A nanobody against a DUF6916 domain-containing protein

The target, a DUF6916 domain-containing protein from unclassified Massilia (possibly a single domain of it): MSILISAFTLAGFSAHLGSAFTLNGSDGLALTLAEAESLPGQAPGASSFSLIFRGPAHALLEQATHTLAHPAMGLLSLFLVPVGREADGVHYQAIFN

The starting nanobody, numbered sequentially along its chain: QVQLQESGGGLVQAGGSLRLSCAASGRALSNYDVGWFRQAPGKEREFVATIIKSDGSTYYTDSVKGRFTISRDNAKNTVYLQMNSLKPDDTAVYYCAAIDGPYAFLDNPDSYDYWGQGTQVTVSS

Modelled complex:
Amino acid sequence: MSILISAFTLAGFSAHLGSAFTLNGSDGLALTLAEAESLPGQAPGASSFSLIFRGPAHALLEQATHTLAHPAMGLLSLFLVPVGREADGVHYQAIFN
Amino acid sequence: QVQLQESGGGLVQAGGSLRLSCAASGRALSNYDVGWFRQAPGKEREFVATIIKSDGSTYYTDSVKGRFTISRDNAKNTVYLQMNSLKPDDTAVYYCAAIDGPYAFLDNPDSYDYWGQGTQVTVSS
Repeated sequence: MSILISAFTLAGFSAHLGSAFTLNGSDGLALTLAEAESLPGQAPGASSFSLIFRGPAHALLEQATHTLAHPAMGLLSLFLVPVGREADGVHYQAIFN
Repeated sequence: QVQLQESGGGLVQAGGSLRLSCAASGRALSNYDVGWFRQAPGKEREFVATIIKSDGSTYYTDSVKGRFTISRDNAKNTVYLQMNSLKPDDTAVYYCAAIDGPYAFLDNPDSYDYWGQGTQVTVSS
């Protein structure tokens, strides 16, 4: 029996709030999953949600698709948009429709 | 839209090497994240390795790290899997797969849209 995550879901990410997602690169840059919230869908029964990741203040990731590793969720390809830069961290949003 | 064909499988003794090829037609493989998966009899298809379209980064399942190398030759529109120090547990049908979407679980076969037909690798003791 295989337990594979086959779709990006709000429940799946919510189970990992506060945990670190690591980018490949120098020093193993980590993003913390800070928020996972539902959004109004465009179609009946559709589920839209957003994630907020927080990364270190000293590094600003480009708006792009990034590969993240997580011990429970595996290898993820996510489009991240920087949405705020503050003294204690940079916030990135991924939106799922 | 992209069509994939694996080759290079065969019978090899434990400790030996093989190089698998995944040749593409229809579209350039540089537009895709490309993965290798394998399926042994009675088991689920499992992740082996992936190469990322955006920066060429590579990722491997733990059991093959240090022994297998994925690479891409854009001029030949081909992705390779160099398999060294082969073990009987590496016996499986090997599949290459591709995806161009921005959101994917790169180690999950269900994320991949395009698949080859597979090539058998058999490692004897």

Nothing here was measured; all structures and outcomes are computed predictions.

Mutant 1. Adding Thr50Asp/Tyr103Arg to the binder was predicted to make binding much weaker, and no reliable pose emerged. In the starting design, the first baseline, Tyr103 of CDR3 lay against target Phe8, Leu78, Phe79 and Phe96 and hydrogen-bonded to the backbone of Phe79 and Ile95. Thr50 of CDR2 only grazed target Leu75. Both substitutions brought charge toward hydrophobic residues, so either could have been responsible.

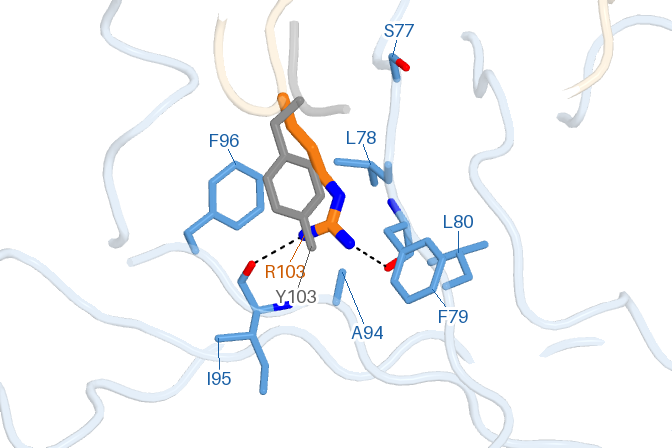
Tyr103Arg near target Leu78, Phe79, Ile95 and Phe96, with the old side chain gray, the new one orange and target residues blue. Here and below, any dashes link polar atoms that lie close in one sampled model; some don't hold up in repeat predictions, and the text doesn't count them.

Mutant 2. For Tyr59Gln/Asp107Tyr, predicted binding went sharply downward, with no credible placement of the binder. Tyr59 of CDR2 had rested on target Asn24, Thr67 and Leu75, while Asp107 of CDR3 had touched Gly74 and Leu75 and hydrogen-bonded to the Leu75 backbone. A packing ring and a compact hydrogen-bond acceptor were removed together, so their costs could not be separated.

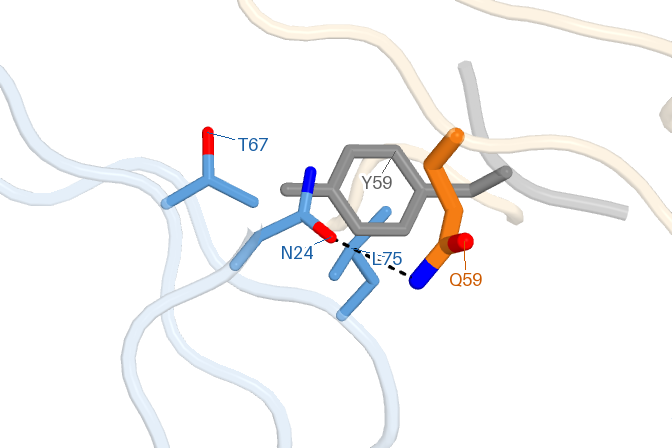
Tyr59Gln with target Asn24, Thr67 and Leu75.

Mutant 3. Predicted binding by the Asp33Glu variant trailed that of the baseline, and its pose was uncertain. Asp33 of CDR1 had only brushed target Ser77, and glutamate kept the charge while adding one methylene. So faint a contact did not explain the loss.

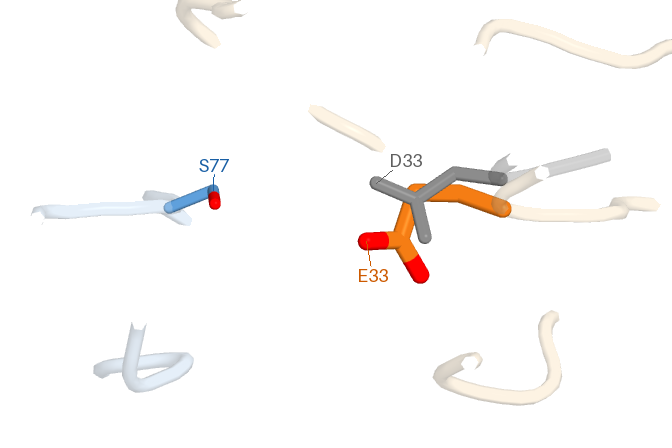
Asp33Glu beside target Ser77.

Mutant 4. Adding Asp33Glu/Tyr103Asn/Phe105Gln was predicted to make binding tighter, and this became the baseline. Asn103 gave up tyrosine's packing on target Phe79 but kept the other contacts, including both hydrogen bonds. In CDR3, Phe105 had covered target Ile5, Ser6, Phe8, Met73 and Leu76; Gln105 packed on just Phe8 and Leu76 but hydrogen-bonded to the Met73 backbone. Glu33 stayed marginal, and binder Pro102 lost its backbone bond to target Ser77. Amides may have suited the exposed target backbone, although no single substitution could be credited.

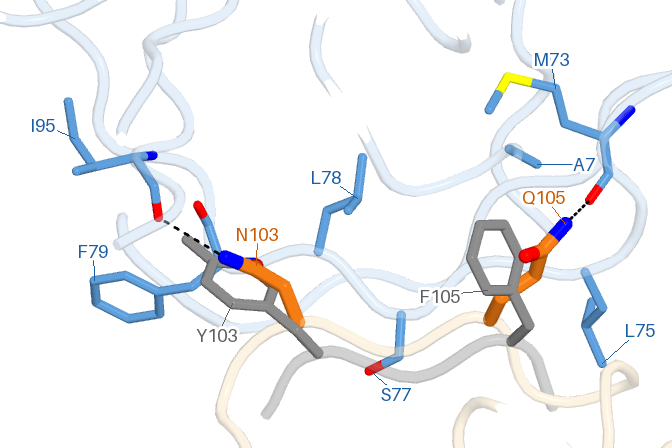
Tyr103Asn/Phe105Gln among target Met73, Ser77, Leu78, Phe79 and Ile95.

Mutant 5. With Leu106Asn, predicted binding moved upward, giving a new baseline. Leu106 of CDR3 had paired backbone to backbone with target Leu75 and packed on Leu75 and Ser77. Asparagine preserved both Leu75 interactions and hydrogen-bonded to the backbone and side chain of Ser77. The gain probably came from giving that serine a polar partner of about leucine's size.

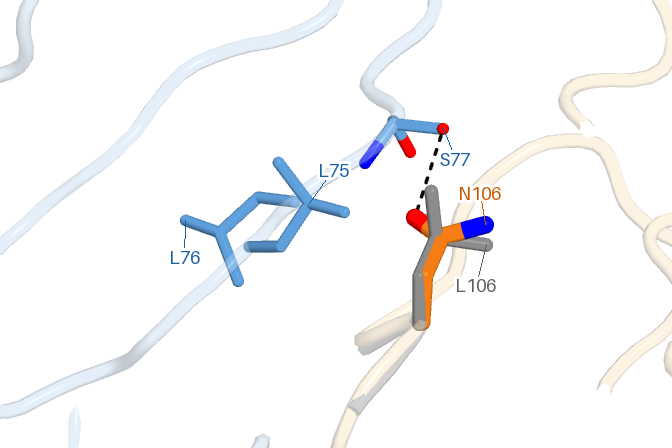
Leu106Asn along target Leu75, Leu76 and Ser77.

Mutant 6. Predicted binding by the Tyr59Asp/Pro102Thr variant fell short of the baseline. Asp59 reached only target Leu75, losing Asn24 and Thr67. In CDR3, Thr102 packed on target Phe79, where proline had merely skimmed Thr65, Ser77 and Phe79. Binder Asn106 also lost its bond to the Ser77 backbone. That loss and the missing ring may have outweighed the new contact.

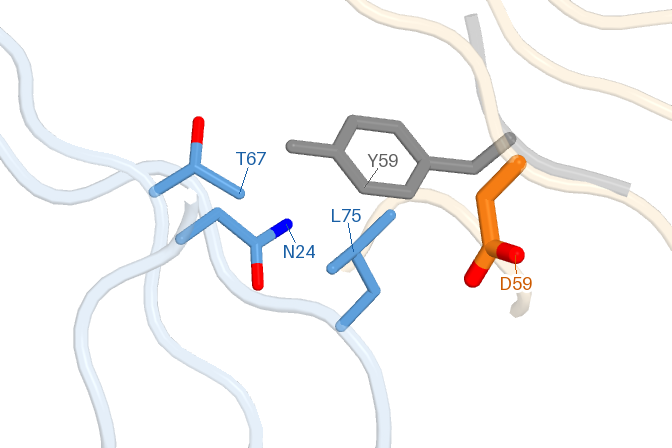
Tyr59Asp with target Asn24, Thr67 and Leu75.

Mutant 7. Adding Asn103Tyr/Ala104Phe/Asn106Pro was expected to weaken binding greatly. Tyr103 regained target Phe79, and Phe104 packed on Ser77 while keeping alanine's backbone pairing with it. Pro106 lay on target Leu75, Leu76 and Ser77 but, lacking both a backbone NH and a side-chain amide, made none of asparagine's hydrogen bonds. Binder Gln105 also lost a bond it had by then formed to the target Ser6 backbone. Extra packing apparently did not compensate.

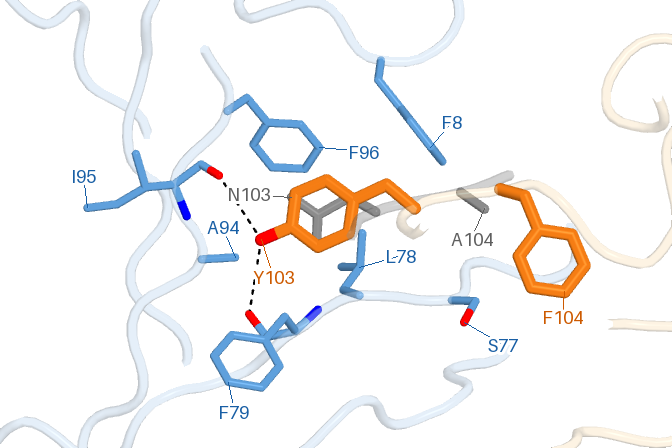
Asn103Tyr/Ala104Phe near target Phe8, Ser77, Phe79 and Phe96.

Mutant 8. For Tyr59Phe/Pro102Leu, the predicted direction was upward, and both substitutions entered the baseline. Phe59 covered target Asn24, Thr67 and Leu75 just as tyrosine had. Leu102 replaced proline's glancing contacts with packing on target Phe79. A hydrophobic side chain meeting an aromatic ring was a plausible source of the gain, though it was not tested alone.

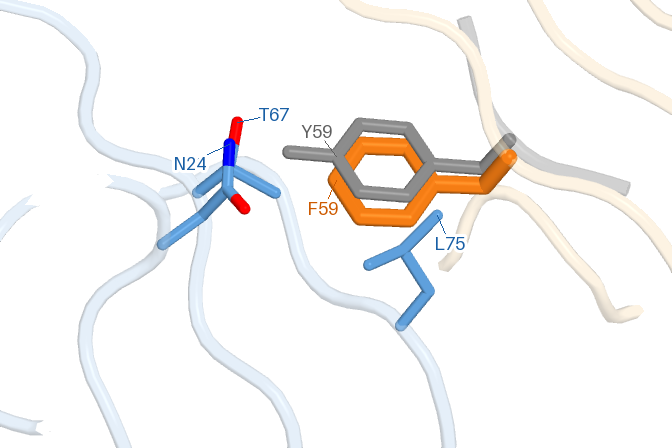
Tyr59Phe against target Asn24, Thr67 and Leu75.

Mutant 9. Predicted binding by the Ser57Gln/Leu102Asp/Ser111Thr variant lagged far behind the baseline. Gln57 in CDR2 grazed target Gly25 as well as Asn24, and Thr111 in CDR3 brushed Phe8 as serine had. The clearest change was at Asp102, which no longer packed on target Phe79. A carboxylate is a poor partner for a phenyl ring, making this the likeliest cause.

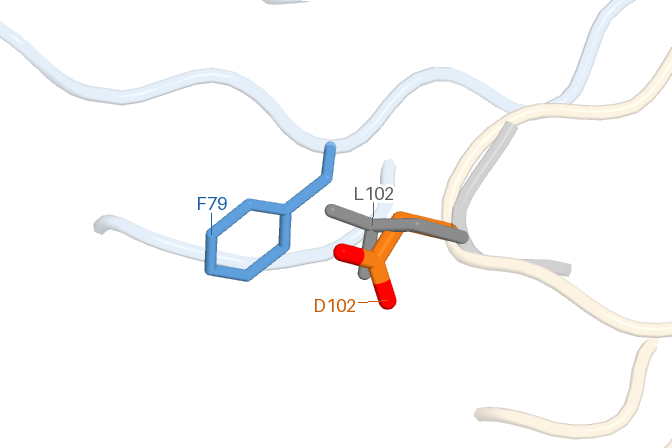
Leu102Asp beside target Phe79.

Mutant 10. Adding Gln105Met was predicted to make binding much weaker and left no dependable pose. Gln105 had hydrogen-bonded to the backbone of target Ser6 and Met73 while packing on Phe8 and Leu76. Methionine has similar length but no amide, which suggested that the hydrogen bonds mattered even in these hydrophobic surroundings.

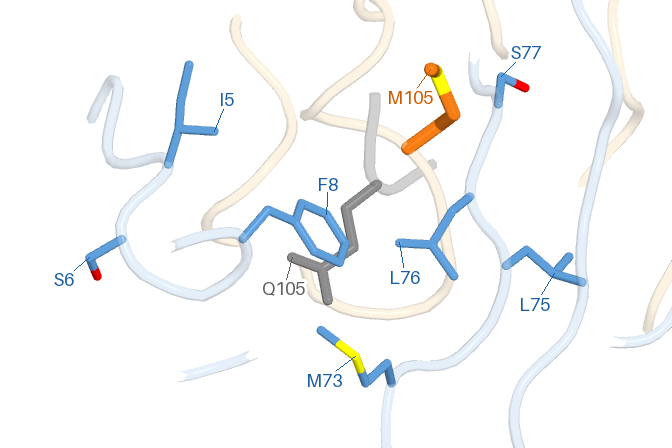
Gln105Met among target Ser6, Phe8, Met73 and Leu76.

Mutant 11. Gln105Arg sent predicted binding steeply downward. Arginine packed on target Phe8, Met73 and Leu76 but made neither of glutamine's bonds to the target backbone. It can donate hydrogen bonds, so polarity alone seemed insufficient; the site probably preferred the reach and neutrality of glutamine.

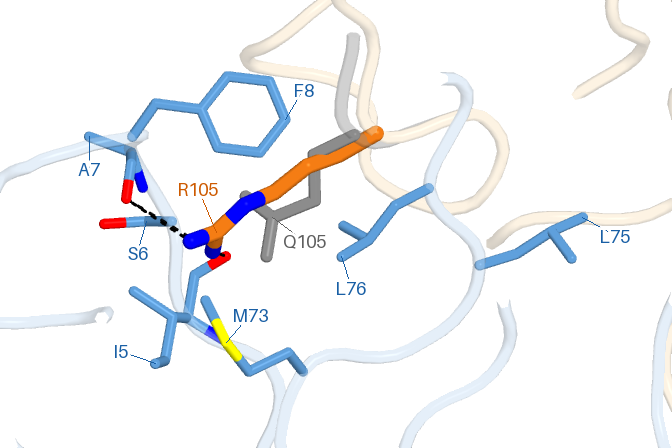
Gln105Arg among target Ser6, Phe8, Met73 and Leu76.

Mutant 12. Predicted binding by the Asp107Ala variant was far below that of the baseline. Alanine could not supply aspartate's hydrogen bond to the target Leu75 backbone. The pose shifted, and residue 107 left target Gly74 and Leu75 for Phe79. Because this substitution came alone, it suggested that Asp107 helped hold the loop in register.

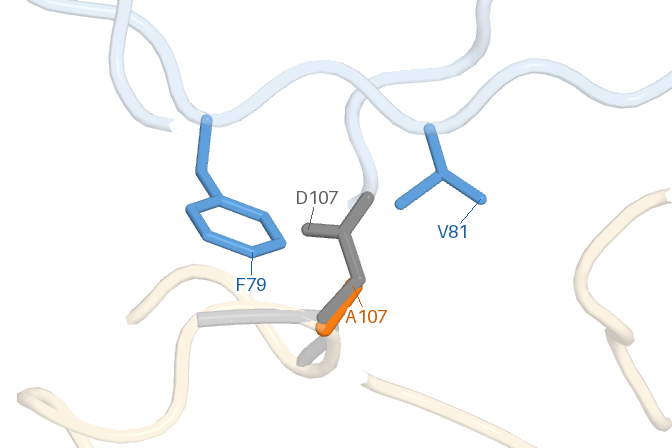
Asp107Ala with target Phe79 and Val81, the old binder laid onto the new pose.

Mutant 13. Adding Ser54Gly/Leu102Gly/Asn103Arg was expected to weaken binding severely, and the binder could not be placed with confidence. Ser54 of CDR2 had only grazed target Thr65. Glycine at 102 removed the side chain that met target Phe79, while arginine put a long, charged group where Asn103 had bonded to the Phe79 and Ile95 backbone. As in mutant 1, Arg103 was suspect but not isolated.

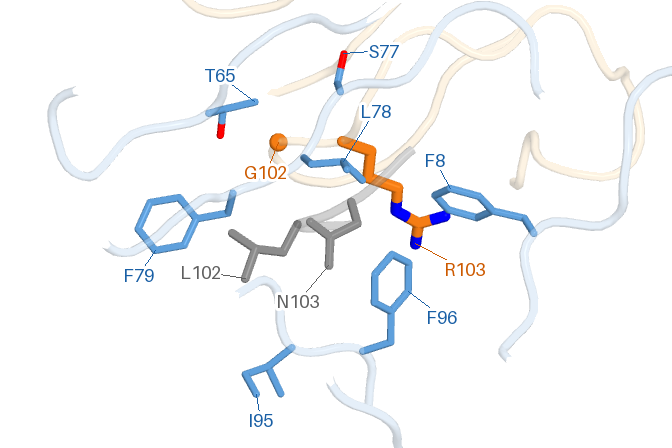
Asn103Arg/Leu102Gly laid onto the earlier pose, near target Phe8, Phe79, Ile95 and Phe96.

Mutant 14. With Leu102Val/Ala104Pro/Ser111Asp, predicted binding dropped sharply and no convincing pose remained. Ala104 had paired with the target Ser77 backbone, an arrangement that proline's ring and missing NH could disrupt. Valine also shortened the side chain facing target Phe79, and Asp111 introduced charge near target Phe8. Any of these could have contributed.

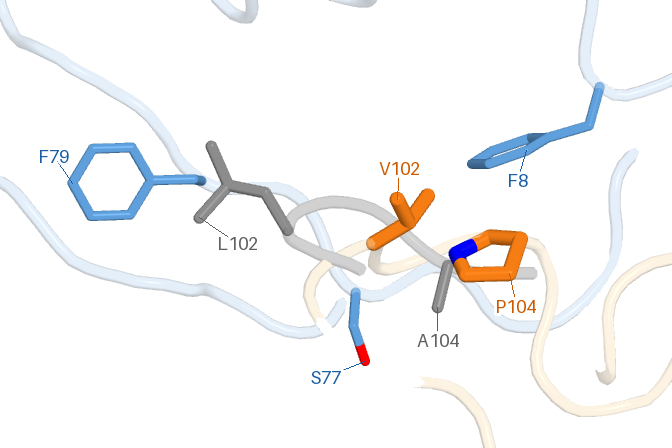
Leu102Val/Ala104Pro laid onto the earlier pose, beside target Phe8, Ser77 and Phe79.

Mutant 15. Predicted binding by the Ser54Tyr/Asp107Pro variant trailed the baseline by a wide margin, without a trustworthy pose. Tyr54 added bulk at a marginal contact with target Thr65. Pro107 removed the carboxylate that had bonded to the target Leu75 backbone, which, given mutant 12, may have been enough by itself.

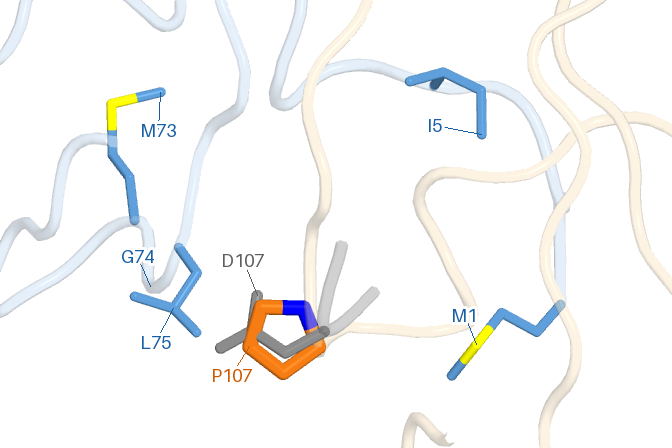
Asp107Pro near target Met73, Gly74 and Leu75.

Mutant 16. Adding Ser54Asp/Phe59Leu/Leu102Gly was predicted to make binding far weaker, again with an unresolved pose. Leu59 replaced the flat ring that had spanned target Asn24, Thr67 and Leu75, and Gly102 had no side chain to offer Phe79. Shrinking both hydrophobic contacts probably hurt, though the new charge near target Thr65 could not be excluded.

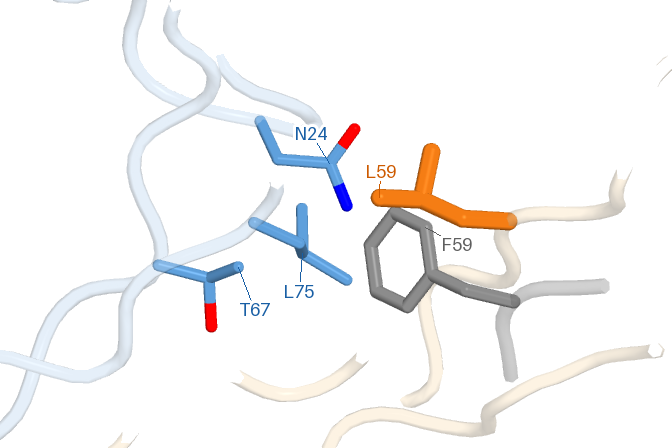
Phe59Leu with target Asn24, Thr67 and Leu75.

Mutant 17. For Phe59Tyr/Ile99Val, predicted binding showed essentially no change, and the baseline was kept. Tyr59 retained the ring's packing and added a hydrogen bond to target Asn24. Neither residue at CDR3 position 99 made a lasting target contact. The hydroxyl thus seemed dispensable, pointing indirectly to Leu102 as the useful part of mutant 8.

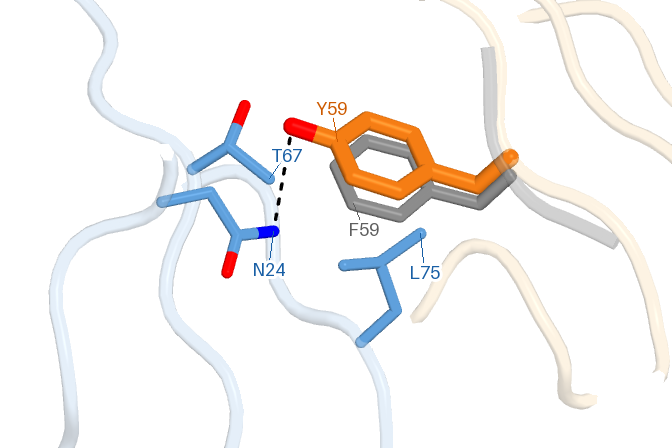
Phe59Tyr against target Asn24, Thr67 and Leu75.

Mutant 18. Predicted binding by the Ser111Phe variant fell well below the baseline. Phe111 packed on target Ser6 and Phe8, where serine had only brushed Phe8. Binder Ile52 gained contact with target Thr67, and Asn103 gained backbone pairing with target Ser77. However, binder Gln105 and Asn106 lost their bonds to the target backbone at Ser6 and Ser77, respectively. The ring may have displaced interactions worth more than those it brought.

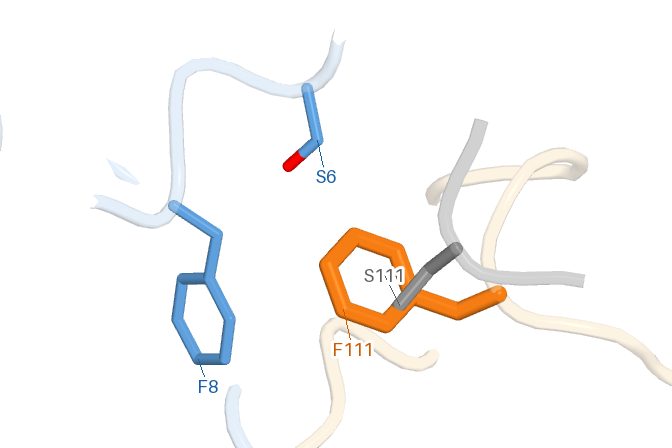
Ser111Phe beside target Ser6 and Phe8.

Mutant 19. Adding Asn103Tyr/Ala104Phe was expected to make binding much weaker. Tyr103 and Phe104 added packing on target Phe79 and Ser77 and kept their hydrogen bonds. Binder Phe47 and Ile52 reached target Leu75 and Thr67, and binder Leu102 paired with the Phe79 backbone. Against these gains, binder Gln105 lost its bond to the target Met73 backbone. The contacts explained so large a drop only partly, but mutant 7 evidently had not needed its proline to fare poorly.

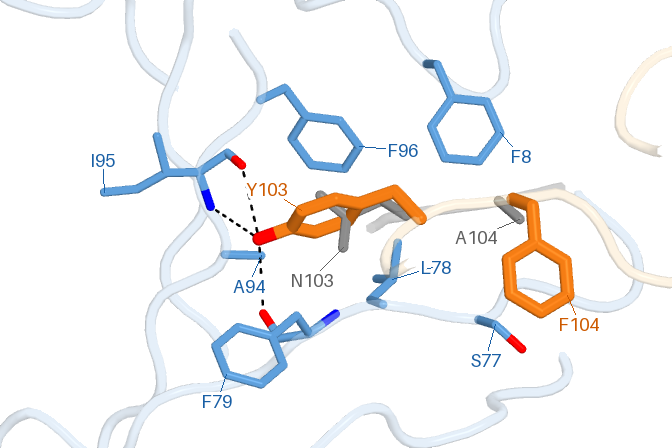
Asn103Tyr/Ala104Phe near target Phe8, Ser77, Phe79 and Phe96.

The best design was mutant 8, which carried Asp33Glu/Tyr59Phe/Pro102Leu/Tyr103Asn/Phe105Gln/Leu106Asn. Its interface was modelled with confidence, and its predicted binding far surpassed that of the start.

Its sequence: QVQLQESGGGLVQAGGSLRLSCAASGRALSNYEVGWFRQAPGKEREFVATIIKSDGSTFYTDSVKGRFTISRDNAKNTVYLQMNSLKPDDTAVYYCAAIDGLNAQNDNPDSYDYWGQGTQVTVSS

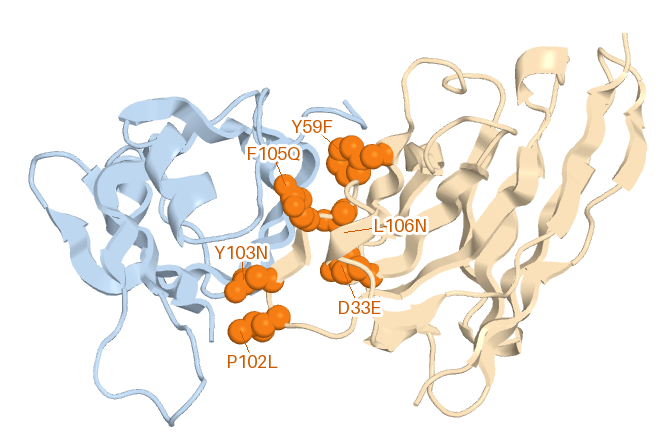
The final complex, with the target pale blue, the binder pale orange and side chains that differ from the start as orange spheres.

The predictions favored a CDR3 laid along the target strand around Leu75 to Phe79, paired to its backbone through binder Ala104 and Asn106. Small and medium polar side chains secured it: Asn103 to the target backbone at Phe79 and Ile95, Gln105 at Ser6 and Met73, Asn106 at Ser77, and Asp107 at Leu75. Single substitutions supported the last three most directly. Packing came from an aromatic ring at binder position 59 over target Asn24, Thr67 and Leu75, from Leu102 on target Phe79, and from Asn108 on target Ile5.

The predictions disfavored replacing Gln105 or Asp107 and placing a bulky ring at binder position 111. On the weaker evidence of combined substitutions, they also argued against proline at 104, 106 or 107, arginine at 103, paired aromatics at 103 and 104, glycine or aspartate at 102, and loss of the ring at 59. Added packing was generally a poor trade when it cost a hydrogen bond to the target backbone.